# Side-chain changes in a minibinder against a bacterial PIN domain protein

The binder covered an exposed helix of the target, a bacterial PIN domain-containing protein, along with the neighbouring strands. This surface combined small and nonpolar side chains with charged ones at its edges.

Target sequence: MTRLILDAGALVAWERADRSMVAALEVAQRYRLDLRTTGIVVAQVWRDPAGRQARLARLLAAVDIVAVDEALGRRAGELLGMTGTSDAVDATVVAVAATGDRVLTSDVGDIERLASAAGLALHVTRC

Starting binder, 78 residues: MPEIKTLEDIKDLLLELVEKYGNLSDTIISLLGNIPKDAVGIPDTEETRREFRRIIREIIRYSRELRRRRRRRRRRRR

Backbone model:
């Protein structure tokens, strides 16, 4: 089952009603793609729960937000070690992905490098 | 709700989205076509890959032409 995995850039683009992001999520909804992100990606974008981020909150309610437990953390760390990179949040995005998944990201190069280290064939799209 | 079964149905969807949202990037247009293509299980053959790429190029060209036409209309109304 194909998923659409969202990083912080994708969530920010949604929050600002970016036309490309709105179109992407409309199509994903129409064709019932599962939406996924990780808890630490949410930490990158969530600041004010008092209603100033209501638009973001509505999307997050429809997203499978994977908790970053020890197993996921170790998997992400291994990817960072293999690539010589340090962006743990990007590594969790790749660590929750499977071959065939689609990733919507503002940083295609970093995601592709991590995916290669993970042995995953991901479809990465810059947003 | 239109049912997608063929590459031509995907072309029609992409035309709808380009008209509705305007100014979609080339990479997003490709994503928008691939989601239904995967969902409906269109056979992955050299012929279907070639036809899909042709459709995406046509839609990208149309998207650019539509933006040029809309800009010309705005200038004429000044």
């Amino acid at each position: 089952m194909t998923r659409l995995i969202l990083d912080a850039g994708a969530l920010v683009a949604w929050e600002r009603a970016d036309r490309s992001m709105v179109a992407a999520l409309e199509v994903a909804q129409r064709y019932r793609l599962d939406l996924r992100t990780t808890g630490i990606v949410v930490a990158q974008v969530w600041r004010d729960p008092a209603g100033r981020q209501a638009r973001l909150a509505r999307l997050l309610a429809a997203v499978d937000i994977v908790a970053v437990d020890e197993a996921l953390g170790r998997r992400a760390g291994e990817l960072l070690g293999m690539t010589g990179t340090s962006d743990a949040v990007d590594a969790t995005v790749v660590a929750v992905a499977a071959t065939g998944d689609r990733v919507l990201t503002s940083d295609v190069g970093d995601i592709e490098r991590l995916a290669s280290a993970a042995g995953l064939a991901l479809h990465v799209t810059r947003c | 709700m239109p049912e997608i079964k063929t590459l031509e149905d995907i072309k029609d969807l992409l035309l709808e989205l380009v008209e509705k949202y305007g100014n979609l990037s080339d990479t997003i247009i490709s994503l928008l076509g691939n989601i239904p293509k995967d969902a409906v299980g269109i056979p992955d053959t050299e012929e279907t890959r070639r036809e899909f790429r042709r459709i995406i190029r046509e839609i990208i060209r149309y998207s650019r032409e539509l933006r040029r036409r809309r800009r010309r209309r705005r200038r004429r109304r000044r």

The target helix ran from R19 to Y31, and the strands presented R102, L104 and T125. The binder met them with its first two helices and adjacent loops. All structures and outcomes were computed, not measured, with each change judged by how a structure predictor scored the interface. Each step made two changes to the running best, which was replaced only by a superior variant.

## The target helix and the adjoining strands

Step 1 combined I4→L with Y21→V, and the predicted effect was negative. Binder position 4 still lay against target Y31. The tyrosine at 21, in the first helix, had packed against target V22, A23 and E26 and hydrogen-bonded to E26 and the R19 backbone, whereas valine only rested on R19. Binder K20 took over the backbone bond but lost its salt bridge to E26. The short, nonpolar valine was the likelier cause.

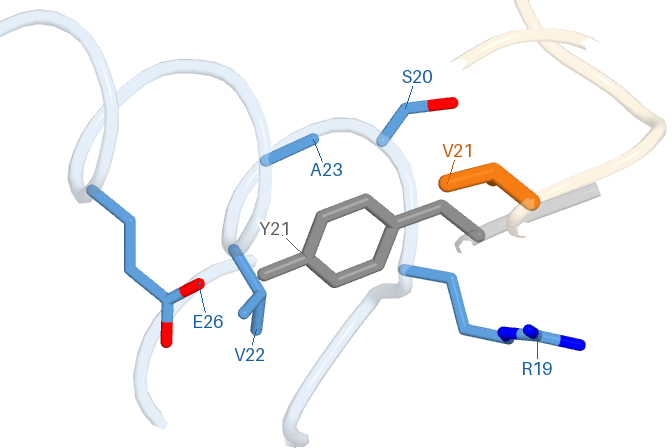
Y21→V near target R19, S20, V22, A23 and E26, with the old side chain in gray, the new in orange and target residues in blue. Throughout, dashed lines are the polar contacts of just the one model drawn; the text follows the consensus of the predictions, so the two can differ.

In step 2, L13→M with I35→L was far inferior by the score. Methionine, in the first helix, reached target V27 and R30 as well as Y31. In the second helix, leucine at 35 exchanged target V27 and L33 for R102. The binder shifted, and its L24 and I28 left target S20, so the added contacts may have come at the expense of the overall fit.

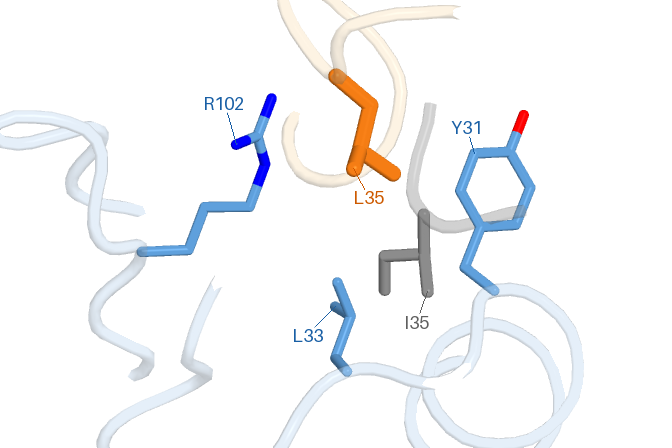
I35→L near target Y31, L33 and R102, with the old binder laid onto the new pose.

Step 3, G22→A with L32→G, had a strongly negative predicted effect. Loop position 22 lost only a faint contact with target R19. L32, in the second helix, had covered target A23, A24 and V27, while glycine made just a backbone hydrogen bond to target Y31, and the binder moved. Removing the side chain probably left this nonpolar patch unfilled, and glycine also tends to weaken helices.

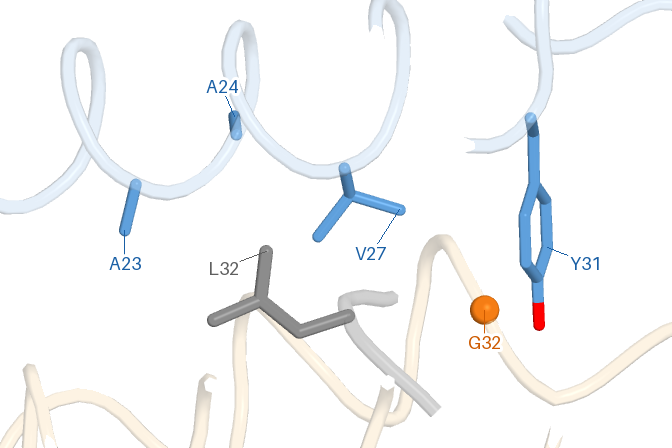
L32→G with target A23, A24, V27 and Y31.

Step 4 paired L13→M with L31→D and came out far inferior by the score. This time methionine only grazed target Y31. Binder L31, in the second helix, had rested on target L104 and T125; aspartate kept T125 and formed a salt bridge with R102, but gave up L104. A carboxylate is a poor partner for leucine, although the methionine, present in both this step and step 2, could also have been responsible.

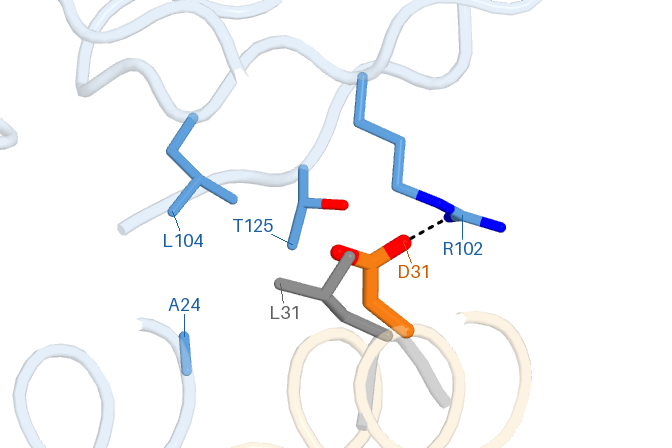
L31→D with target A24, R102, L104 and T125.

For step 5, L31→H with P36→T, the predicted effect was positive. Histidine preserved the packing on target L104 and T125, threonine stayed on target Y31, and binder I35 gained R102, while a few other contacts lapsed. The contacts alone did not explain the gain. Replacing proline may have eased the second helix, or a polar ring may have suited the strand surface. Both changes entered the running best.

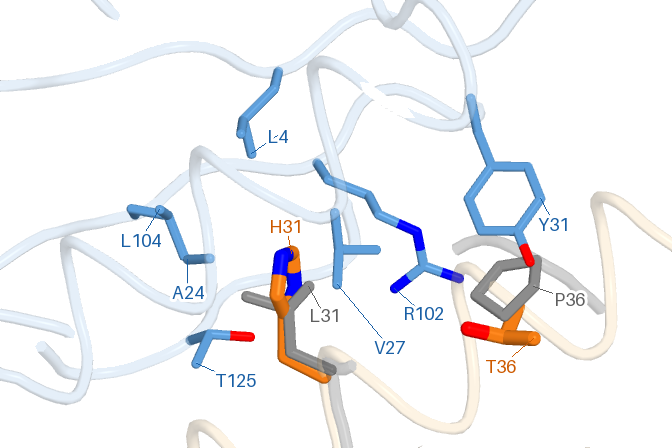
L31→H and P36→T with target L4, A24, V27, Y31, R102, L104 and T125.

## The connecting loop and the binder's second helix

Step 6 introduced Y21→W and S25→Y, with a strongly negative predicted effect. No reliable binding pose emerged. In the running best, Y21 had fitted against the target helix, and loop residue S25 had hydrogen-bonded to the backbone of target S20. Either larger ring might have crowded this close approach.

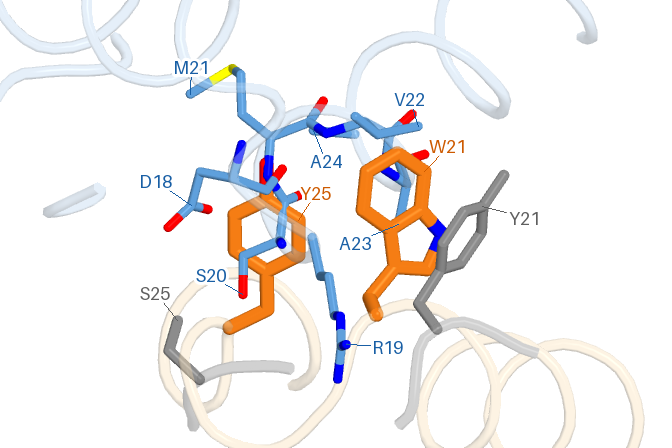
Y21→W and S25→Y laid onto the earlier design's pose, near target D18 through A24.

In step 7, N23→S with I35→L left the score about level. Loop position 23 remained at the fringe near target R19, and leucine at 35 held target L33 and R102 while losing V27. Leucine was thus tolerated here, which cast some suspicion on L13→M in step 2, though the background had since changed.

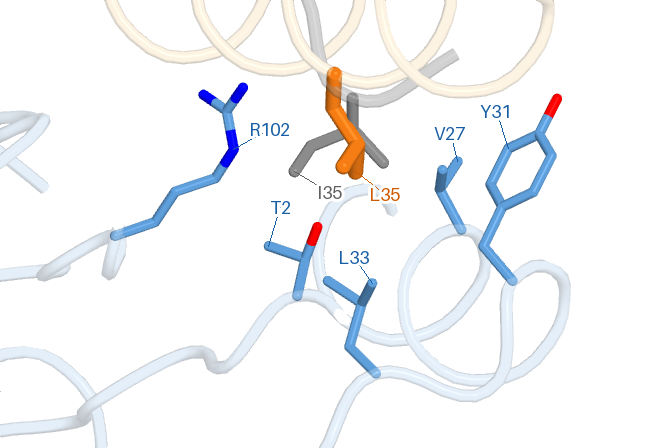
I35→L with target T2, V27, Y31, L33 and R102.

Step 8, L32→F with R70→D, was far inferior by the score. The complex could not be modelled with confidence. R70, in the third helix, had made no steady target contact, whereas L32 had sat directly on target A23, A24 and V27. Phenylalanine may have been too bulky there, but an effect of the charge reversal could not be excluded.

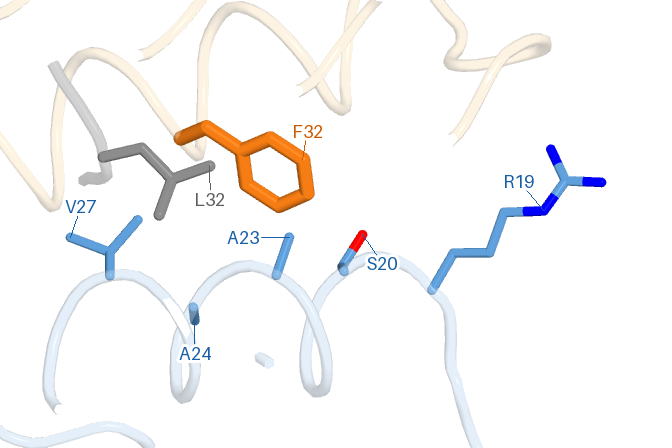
L32→F with target R19, S20, A23, A24 and V27.

The predicted effect of step 9, I4→E with L24→Q, was strongly negative. Glutamate lost the slight contact that position 4 had with target R30 and Y31. Loop residue L24 had packed on target S20 and A23, but glutamine merely brushed R19. The binder shifted, breaking its hydrogen bonds to the S20 and R126 backbones and parting H31 from target L104. The leucine may have served as a nonpolar anchor for the loop.

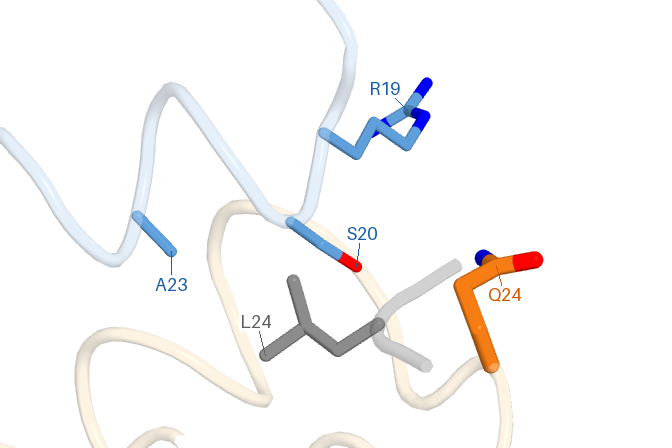
L24→Q with target R19, S20 and A23.

Step 10 brought L13→Y and L32→I, and the variant was superior by the score. Leucine at 13 had only skimmed target R30 and Y31, whereas tyrosine packed on V27 and R30. Isoleucine retained target A24 and V27 while releasing A23, and binder I28 gained A24. The ring's longer reach and a closer aliphatic fit were both plausible contributors. The pair was carried forward in the running best.

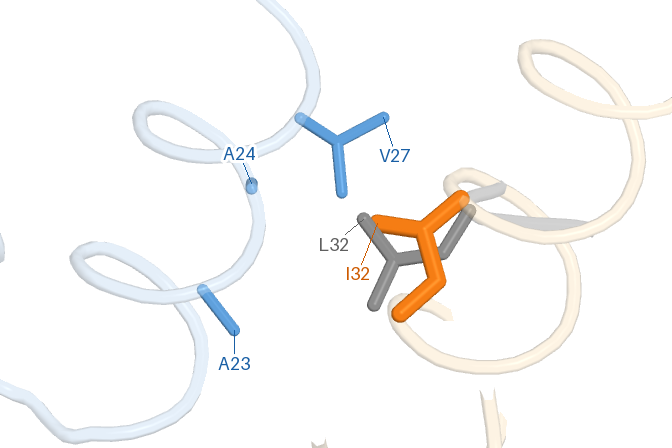
L32→I with target A23, A24 and V27.

## The charged edges of the interface

Step 11 made L17→V and K20→F in the first helix, and the predicted effect was negative. Position 17 was marginal before and after. K20 had formed a salt bridge with target E26, while phenylalanine found no lasting partner, and binder Y13 came away from V27 and R30. Losing the charge pair may have loosened this helix from the target.

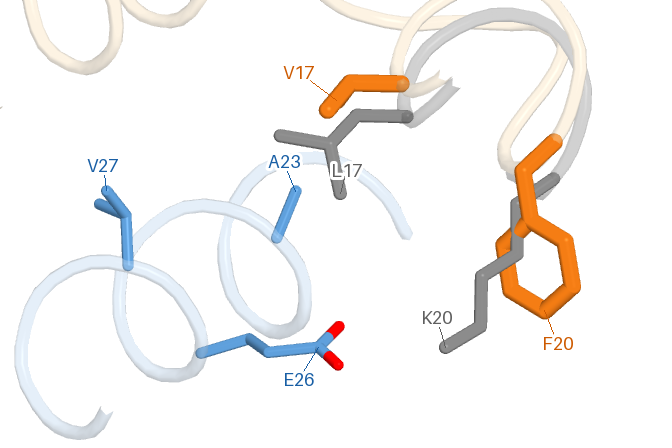
K20→F and L17→V with target A23, E26 and V27.

With N23→D and D38→E in step 12, the predicted effect was neutral. Position 23 stayed in faint contact with target R19 and S20. In the second helix, glutamate kept the salt bridge to target R102, suggesting that this flexible arginine could accommodate either acid. The running best was retained.

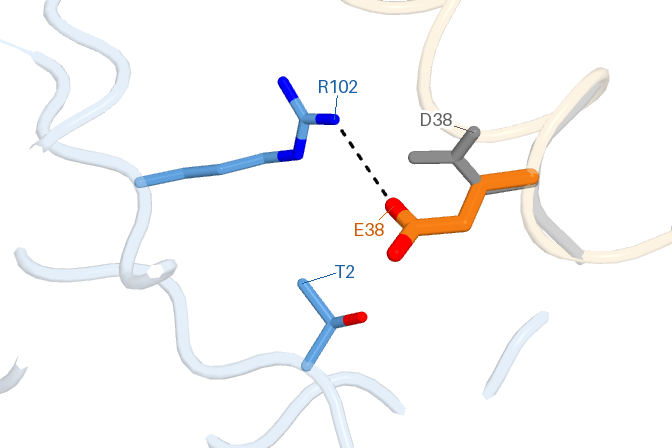
D38→E with target T2 and R102.

Step 13, M1→E with N23→D, also scored about even. The binder's first residue still only grazed target R30. Aspartate at 23 now packed on target R19 and hydrogen-bonded to the S20 backbone, but these contacts had not appeared in step 12 and brought no evident benefit.

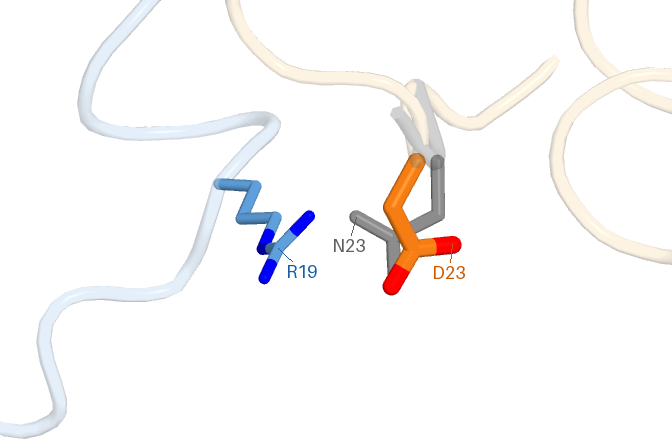
N23→D with target R19.

## The two ends of the target helix and the strand surface

In step 14, Y13→Q with H31→F had no clear predicted effect. Glutamine weakened the packing on target V27 and R30 to a light touch. Phenylalanine kept target L104 and T125 and added L4, A24 and R102. A loss at one site may have offset a gain at the other, or both may have mattered little.

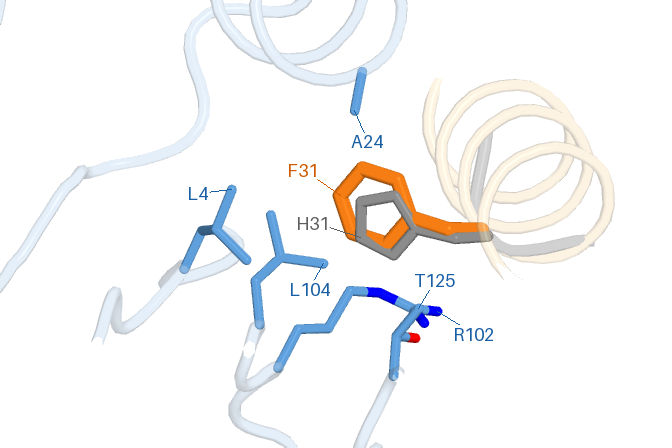
H31→F with target L4, A24, R102, L104 and T125.

Step 15 joined I4→L to Y21→Q and was comparable by the score. Position 4 remained peripheral. Glutamine lost target A23 and E26 but kept V22 and the hydrogen bond to the R19 backbone. Because step 1 had also included I4→L, the comparison pointed to valine as the liability there, albeit in an earlier background. Position 21 seemed to need reach and polarity more than a ring.

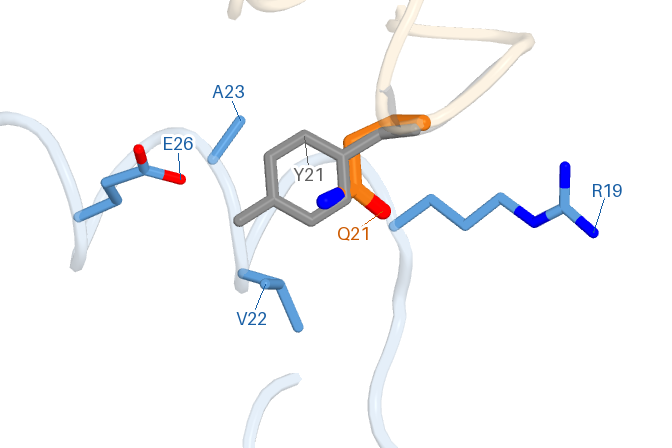
Y21→Q with target R19, V22, A23 and E26.

The score was essentially unchanged by step 16, P2→S with N34→R. Serine, near the binder's N-terminus, gained a backbone hydrogen bond to target R30, and position 34 in the second helix stayed barely in reach of R102. Exposed positions like these probably contributed little.

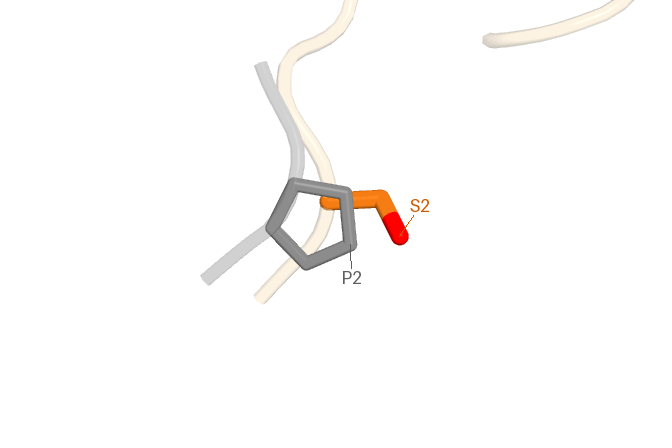
P2→S, with no target residue close enough to be drawn.

Step 17 applied I28→F and I32→V to the second helix and was inferior by the score. Phenylalanine kept target S20 and A24 and added M21, L104 and C127, while valine still met A24 and V27. The longer contact list did not explain the decline. The ring may have been crowded, or valine may have filled its site less well.

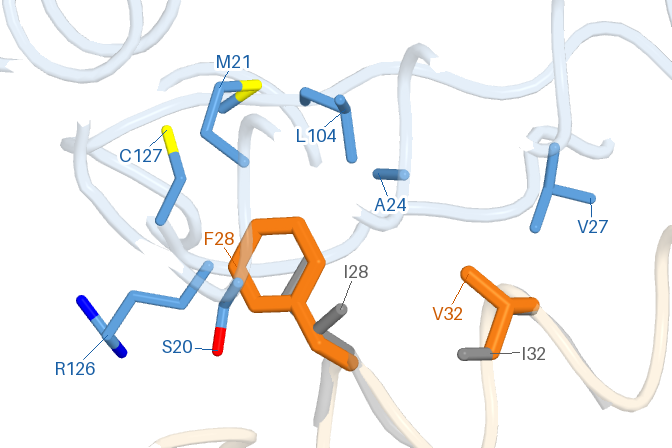
I28→F and I32→V with target S20, M21, A24, V27, L104, R126 and C127.

Step 18, Y13→R with S25→G, had a strongly negative predicted effect. The variant had no dependable pose. Y13 had lain on target V27 and R30, where arginine would face a like charge, and glycine could have loosened the loop that S25 had tied to the target S20 backbone. Neither explanation was tested alone.

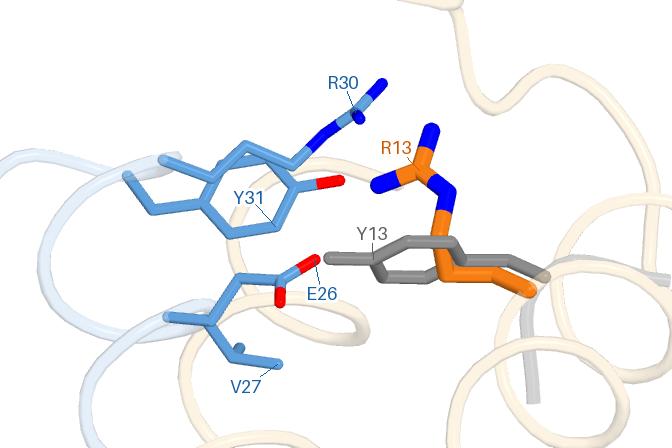
Y13→R laid onto the earlier design's pose, near target E26, V27, R30 and Y31.

## The interface as a whole

The best design overall came from step 10 and carried L13→Y, L31→H, L32→I and P36→T. It was superior to the start by the score, and its interface was predicted with confidence.

Final binder: MPEIKTLEDIKDYLLELVEKYGNLSDTIISHIGNITKDAVGIPDTEETRREFRRIIREIIRYSRELRRRRRRRRRRRR

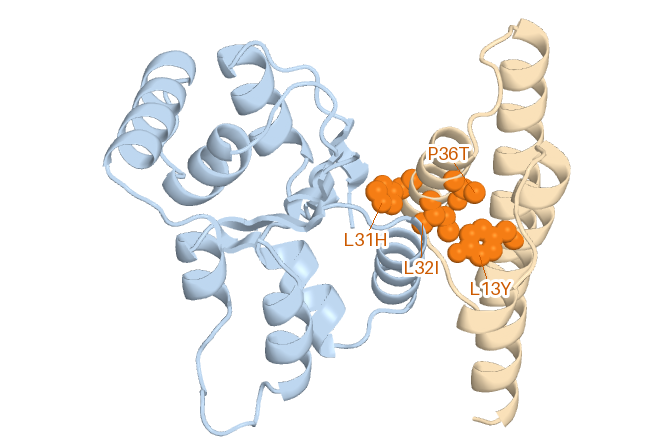
The final complex, with the target in pale blue, the binder in pale orange and side chains that differ from the start as orange spheres.

The predictions favored a nonpolar centre, with binder L24, I28, I32 and I35 along target S20, A23, A24, V27 and L33. Leucine or isoleucine suited binder position 32. At 31, histidine or phenylalanine could cover target L104 and T125. Binder T36 and A39 lay on target Y31, and Y13 covered V27 and R30, although glutamine was tolerated at 13 alongside F31.

Around that centre, the favored designs had lysine at binder position 20 for target E26, an acid at 38 for R102, and tyrosine or glutamine at 21 to reach the R19 backbone. Binder S25 and T27 hydrogen-bonded to the backbones of target S20 and R126. Binder positions 1, 2, 23 and 34 accepted the changes tried.

Since changes came in pairs, the cautions are tentative. The predictions disfavored variants with glycine, valine or phenylalanine at binder position 32, phenylalanine at 20 or 28, aspartate at 31, glutamine at 24, valine or tryptophan at 21, methionine or arginine at 13, and tyrosine or glycine at 25. Overall, they favored a close aliphatic fit on the target helix, flanked by salt bridges and backbone hydrogen bonds, over simply adding bulk or contacts.